Designing a minibinder against VspR

The target is VspR, a transcriptional regulator from Vibrionaceae, and the sequence used here may be a single domain of it. The site is mostly helical, with nonpolar and aromatic side chains set among many charged ones.

Target sequence: MAIQKVNIQQAFYDVLIERDFDNFTALQLRDAVGATSQEKRKVIELRKLVYRTLNRLINKGLIVKDHACEGKKPVYLKAESFDTANWHILDHITNDTPQSISEGTTEWLNERLEQCESDFIACLSEFETYKDLCKQAPHLNAKLQDVRSKAREQSSRLLGEIRALKIAMSIS

The starting binder, a helical minibinder of 81 residues: NKKKLSVSEMIDEAFEALQHFEDTDDEAEQKEAFDEFMAVVKQSGHKAFGFVILEEFSPDVRKTMEEHYGDESEEIFKEFQ

The predicted pose of the binder on its target:
Amino acid sequence: MAIQKVNIQQAFYDVLIERDFDNFTALQLRDAVGATSQEKRKVIELRKLVYRTLNRLINKGLIVKDHACEGKKPVYLKAESFDTANWHILDHITNDTPQSISEGTTEWLNERLEQCESDFIACLSEFETYKDLCKQAPHLNAKLQDVRSKAREQSSRLLGEIRALKIAMSIS
Amino acid sequence: NKKKLSVSEMIDEAFEALQHFEDTDDEAEQKEAFDEFMAVVKQSGHKAFGFVILEEFSPDVRKTMEEHYGDESEEIFKEFQ
């Protein structure tokens, strides 16, 4: 596996690497990070930071979300690649994106993202309109079934594309 | 379409709310996560936004939501089945 530079905030480094947390719920990570950090951070901000950090590590292949227990709570596990990460600690809120990638690439990705966002809203509106028409005129149900299904599928496709573009922009 | 959050930002907020909903056993936190999700759906102006986002999660999330918050979430699920 190639060594991967990974930015991480001090409190998460302390918990995940120094205390060697593994096989944990998001609540356990939140509580551990909250106890380790400056403690003046708002609960809502800490929760958002936890999921943002987890999602970043999952996207890099370093953490895996596991539903193995038939219970209700997913757990998060360190992937084998976790030990290959080259951790770089960030002590403050920074944007991870500046100056490391060409401005042309960032602009191109953002233009793609804005187009996908517009298309997504249009497809959601279309899907809703078909549902409203079927509700108002039930005899149209059979006639509109295919276009309604296609609008739903396209909305899901655009959702996935938006998420992929966001990930691409965060890595760049 | 409000000028406050972009579509992709609303998607992020909705995903994070559902991740929280899925992850917690605490009734108060579960309710808070549900309310956050529904607030983003309302801000989007599209009930189908919630339906499409929720399809990205385990069916157990929908089941739990229907069991505990069925009256408030019925408009998302049963209308778009």

Every structure and binding outcome below is a computational estimate, and none has been measured. Each mutant carries one substitution and is compared with the incumbent, the best design up to that point.

1. What does E79F do in the binder's fifth helix? The mutant ranks about level with the starting design. Glu79 forms a salt bridge with target Lys135 and a backbone hydrogen bond with Lys131, whereas phenylalanine lies against target Phe127, Glu128 and Lys131. Binder Phe80 meanwhile loses Phe127 and Glu128, so the new ring may simply be taking over its neighbor's job.

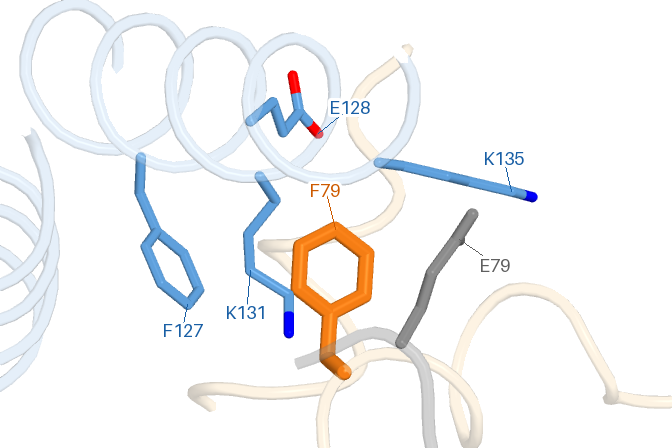
E79F near target Phe127, Glu128, Lys131 and Lys135, with the old side chain gray, the new one orange and target residues blue. Dashes in these pictures mark polar contacts in a single prediction; the text goes by what most predictions agree on, which may be fewer bonds.

2. How does F15H, in the first helix, fare? Predicted binding is essentially unchanged. Phe15 rests on target Leu159 and Arg163; the more polar histidine gives up that packing and hydrogen-bonds to Arg163, which also gains a salt bridge from binder Glu56. The polar gains plausibly offset the nonpolar loss.

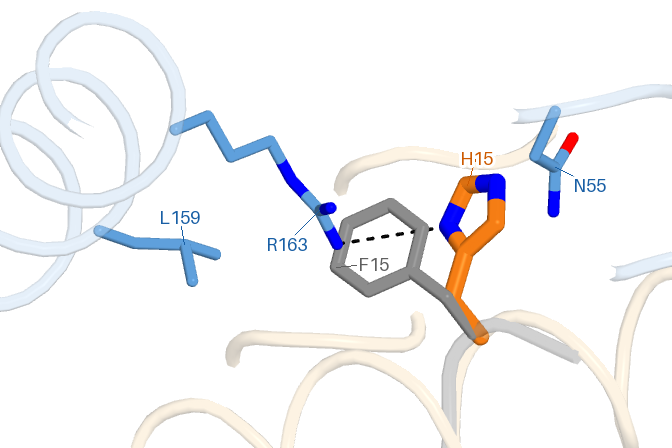
F15H with target Asn55, Leu159 and Arg163.

3. What happens with V7L, near the start of that helix? The ranking hardly moves. Leucine meets the same target residues as valine: Glu117, Phe120 and Ile121. Nearby contacts shuffle, with target Phe120 losing binder Ile11 and gaining Val52, but the extra carbon reaches no new partner.

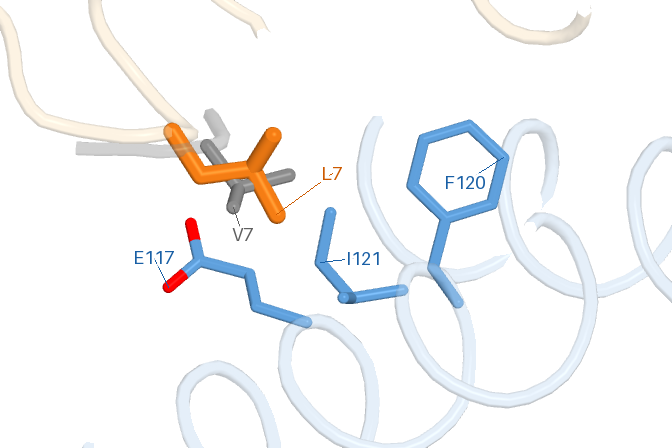
V7L beside target Glu117, Phe120 and Ile121.

4. And D23S, at the helix's other end? It is expected to leave affinity much as it is. Asp23 hydrogen-bonds to target Tyr51 and touches Ala26, Tyr51 and Pro74. The shorter serine keeps only the bond and packing with Tyr51, which suggests that the other contacts and the negative charge contribute little.

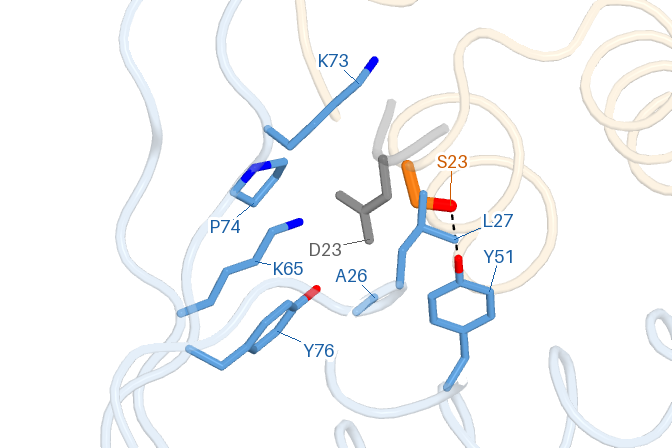
D23S among target Ala26, Leu27, Tyr51, Lys65, Lys73, Pro74 and Tyr76.

5. What comes of F49H in the third helix? This mutant ranks alongside the incumbent. Like phenylalanine, histidine sits against target Phe120 and Leu124. A flat ring of roughly similar size seems able to cover this nonpolar spot even when it contains nitrogen.

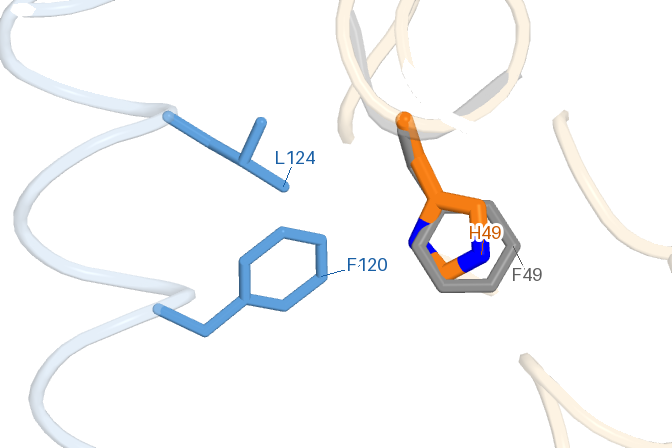
F49H against target Phe120 and Leu124.

6. Does E56Q, further along the third helix, make a difference? No appreciable change in binding is predicted. Glutamate and glutamine both lean on target Leu159, and no other contact shifts. That packing presumably uses the carbon stem they share, so removing the charge matters little.

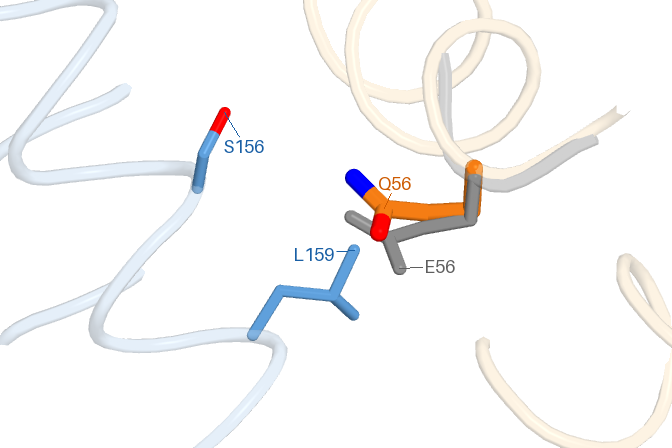
E56Q with target Ser156 and Leu159.

7. How does V7I compare with the incumbent? The two rank about the same. Isoleucine keeps valine's contacts with target Glu117, Phe120 and Ile121, while binder Ser8 drops a hydrogen bond to target Lys166. Valine, leucine and isoleucine appear interchangeable here.

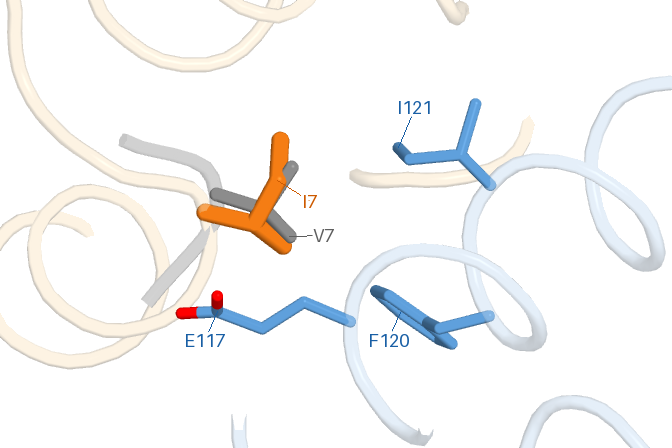
V7I beside target Glu117, Phe120 and Ile121.

8. What about Q81D, at the binder's last residue? Expected affinity holds steady. Gln81 only grazes target Lys131, and aspartate only grazes Arg148, so this position probably lies too far out to matter. The starting design is still the incumbent.

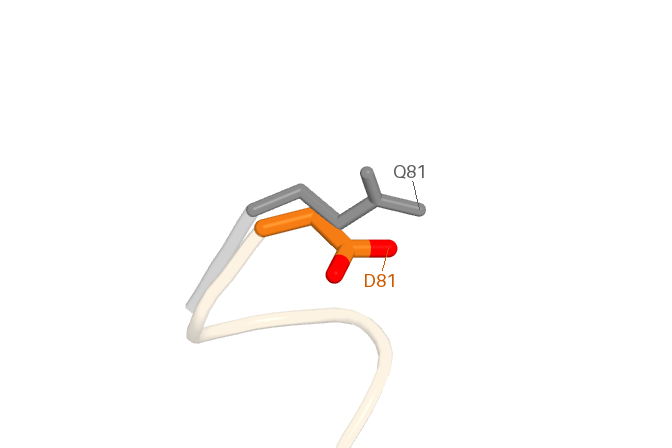
Q81D, with no target residue close enough to be drawn.

9. What does H20Y do in the first helix? It is predicted to improve binding, and the mutant becomes the incumbent. His20 lies against target Arg47 and hydrogen-bonds to it. Tyrosine gives up the bond but spans Arg47 and Tyr51. Aromatic rings pair well with arginine and with each other, so the wider coverage is a likely reason for the gain, although distant contacts also shift, including new packing of binder Ala48 on target Leu124.

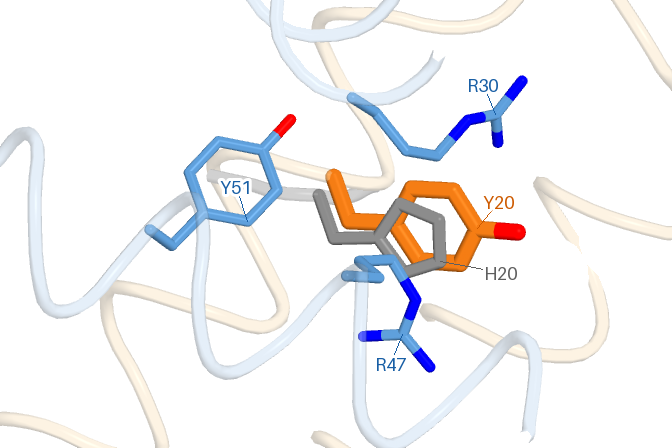
H20Y with target Arg30, Arg47 and Tyr51.

10. With Tyr20 carried forward, what does E79F do now? It ranks about even with the new incumbent. Here Glu79 has a salt bridge with target Lys131 and a backbone hydrogen bond with Arg148, and phenylalanine replaces these with packing on Phe127, Glu128 and Lys131. This time binder Phe80 keeps its contacts, so competition between the rings cannot be the whole explanation. Charge pairing and packing may be worth about the same at this position.

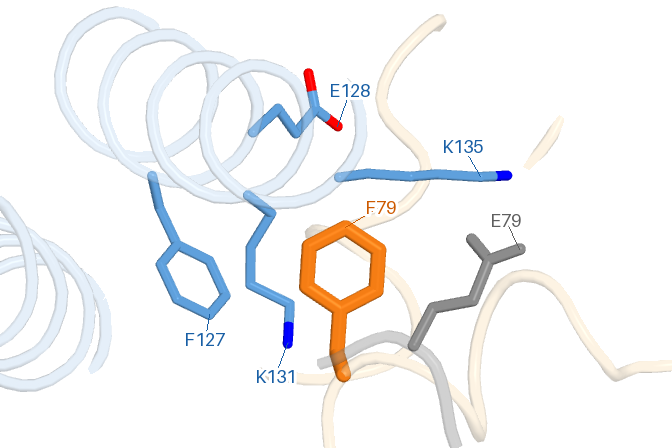
E79F in the Tyr20 design, near target Phe127, Glu128, Lys131 and Lys135.

11. And V7I on this same background? Predicted binding again stays put. Either side chain touches target Glu117, Phe120 and Ile121, and the rest of the interface is undisturbed. Valine seems already large enough for the job.

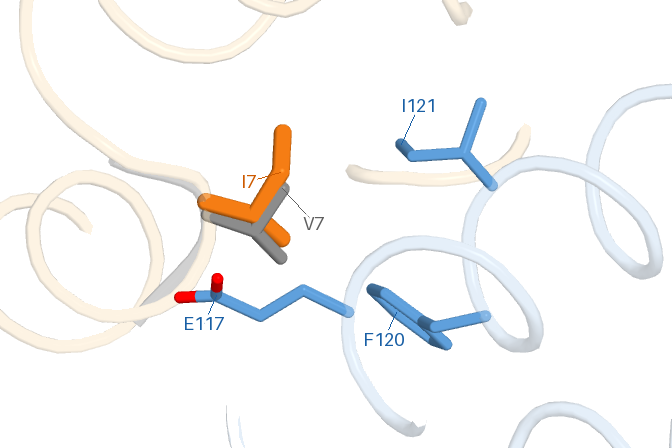
V7I in the Tyr20 design, beside target Glu117, Phe120 and Ile121.

12. What follows from I11W, one helical turn along? This substitution is expected to reduce affinity, and Ile11 stays. Isoleucine nestles among target Phe120, Leu159 and Ile162; tryptophan keeps Leu159 and touches Arg163, but loses Phe120 and Ile162. Binder Ser8, Phe15 and Ile53 also lose contacts, with target Lys166, Arg163 and Leu159 respectively. The bulky indole probably cannot fit the nonpolar recess and unsettles its neighbors.

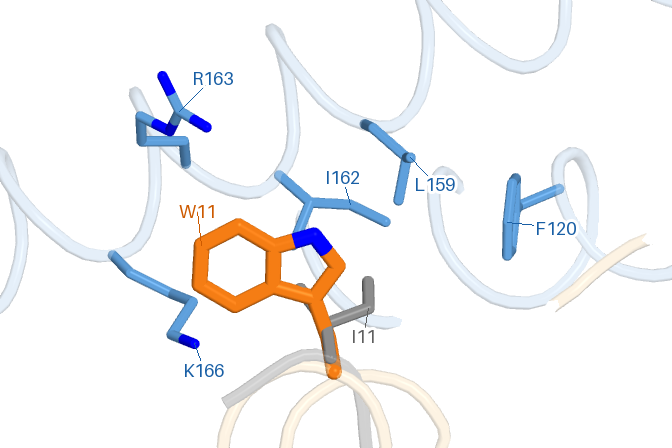
I11W among target Phe120, Leu159, Ile162, Arg163 and Lys166.

13. How does S8E, early in the first helix, turn out? It ranks neither clearly higher nor lower. Ser8 has backbone hydrogen bonds with target Glu117 and Lys166 and rests against Lys166. Glutamate keeps only the packing and brings its negative charge close to Glu117. These changes look unfavorable, and the contacts do not explain why the ranking holds.

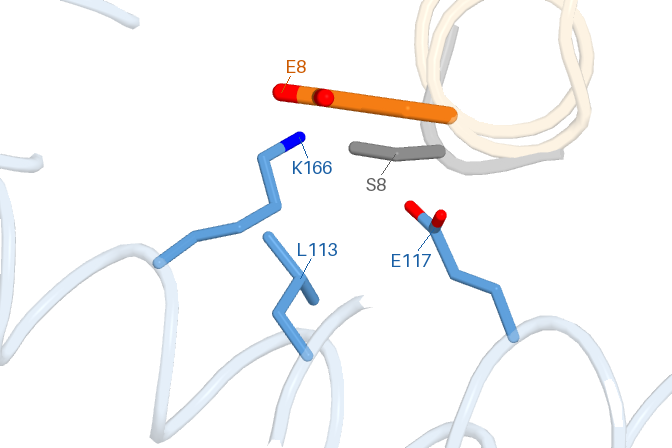
S8E with target Leu113, Glu117 and Lys166.

14. What is the effect of Y20T? The mutant ranks lower, so Tyr20 is retained. Threonine still touches target Arg47 but falls short of Tyr51, and binder Glu16 loses its hold on Tyr51 too. Of histidine, threonine and tyrosine, only tyrosine reaches both target residues, which supports the inference that spanning them is what counts.

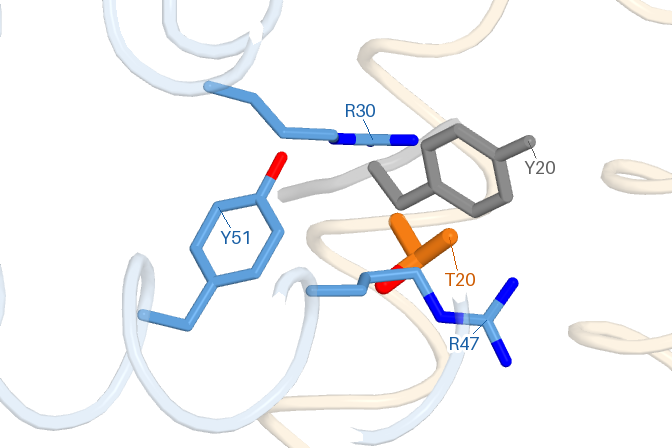
Y20T with target Arg30, Arg47 and Tyr51.

15. Where does D23E land? Its expected affinity is about that of the incumbent. The longer glutamate keeps aspartate's hydrogen bond and packing with target Tyr51, and adds a hydrogen bond to Tyr76, packing on Pro74 and a salt bridge with Lys65. A richer set of contacts need not mean a better design. Serine, aspartate and glutamate all hydrogen-bond to Tyr51, and that may be all this position needs.

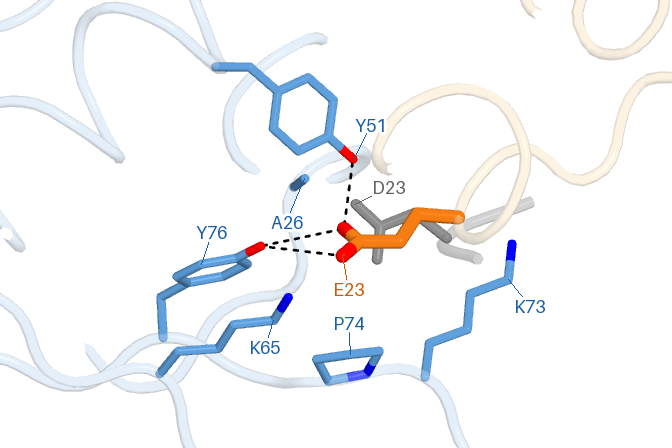
D23E among target Ala26, Tyr51, Lys65, Lys73, Pro74 and Tyr76.

16. What does E16I do, one turn before binder Tyr20? It is predicted to improve binding, and this mutant takes over as incumbent. Glu16 packs against target Tyr51 but forms no salt bridge, despite the basic residues nearby. Isoleucine contacts both Tyr51 and Arg52. A branched nonpolar side chain probably suits the aromatic ring and the arginine's carbon stem better than an unpaired charge does. Binder Thr24 loses a backbone hydrogen bond to target Lys73, but the mutant still comes out ahead.

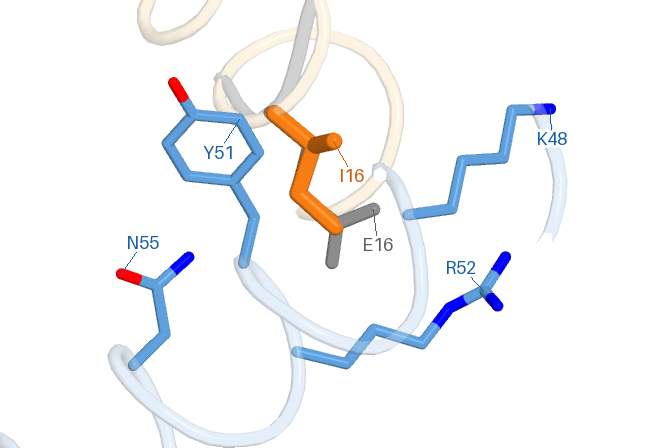
E16I with target Lys48, Tyr51, Arg52 and Asn55.

The best design overall carries H20Y and E16I. It ranks far higher than the start, and its interface is predicted with confidence.

Final sequence: NKKKLSVSEMIDEAFIALQYFEDTDDEAEQKEAFDEFMAVVKQSGHKAFGFVILEEFSPDVRKTMEEHYGDESEEIFKEFQ

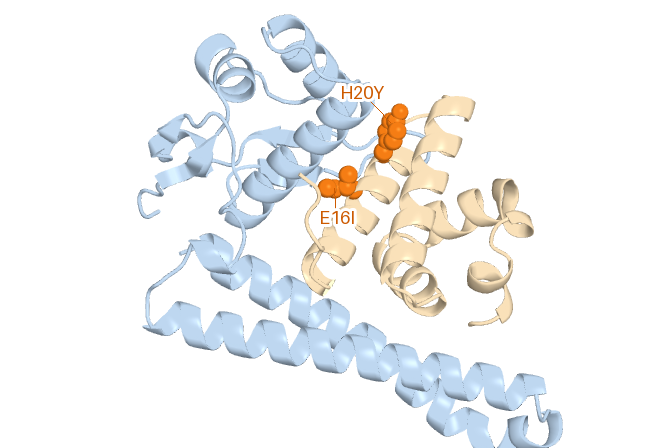
The whole final complex, with the target pale blue, the binder pale orange and the side chains changed by E16I and H20Y as orange spheres.

So what does VspR want from a binder? The predictions favor covering two patches. Around target Tyr51, they favor a large aromatic at binder position 20 that also reaches Arg47, a branched nonpolar residue at 16 that also reaches Arg52, and apparently a hydrogen-bonding side chain at 23.

The other patch, formed by target Phe120, Ile121, Leu124, Phe127, Leu159 and Ile162, is met by binder Val7, Ile11, His46, Ala48, Phe49, Phe51, Val52, Ile53 and Phe80. Here the predictions favor isoleucine over tryptophan at 11, and accept valine, leucine or isoleucine at 7 and either phenylalanine or histidine at 49.

Around these patches, acidic binder residues pair with the target's lysines and arginines, as Asp12 does with Lys166 and Glu55 with Arg152. Most of those pairs are untested, and adding or removing a negative charge at 8, 23, 56, 79 or 81 makes little predicted difference. What the predictions disfavor is a bulky ring at 11, a side chain at 20 too short to reach Tyr51, and an unpaired glutamate at 16.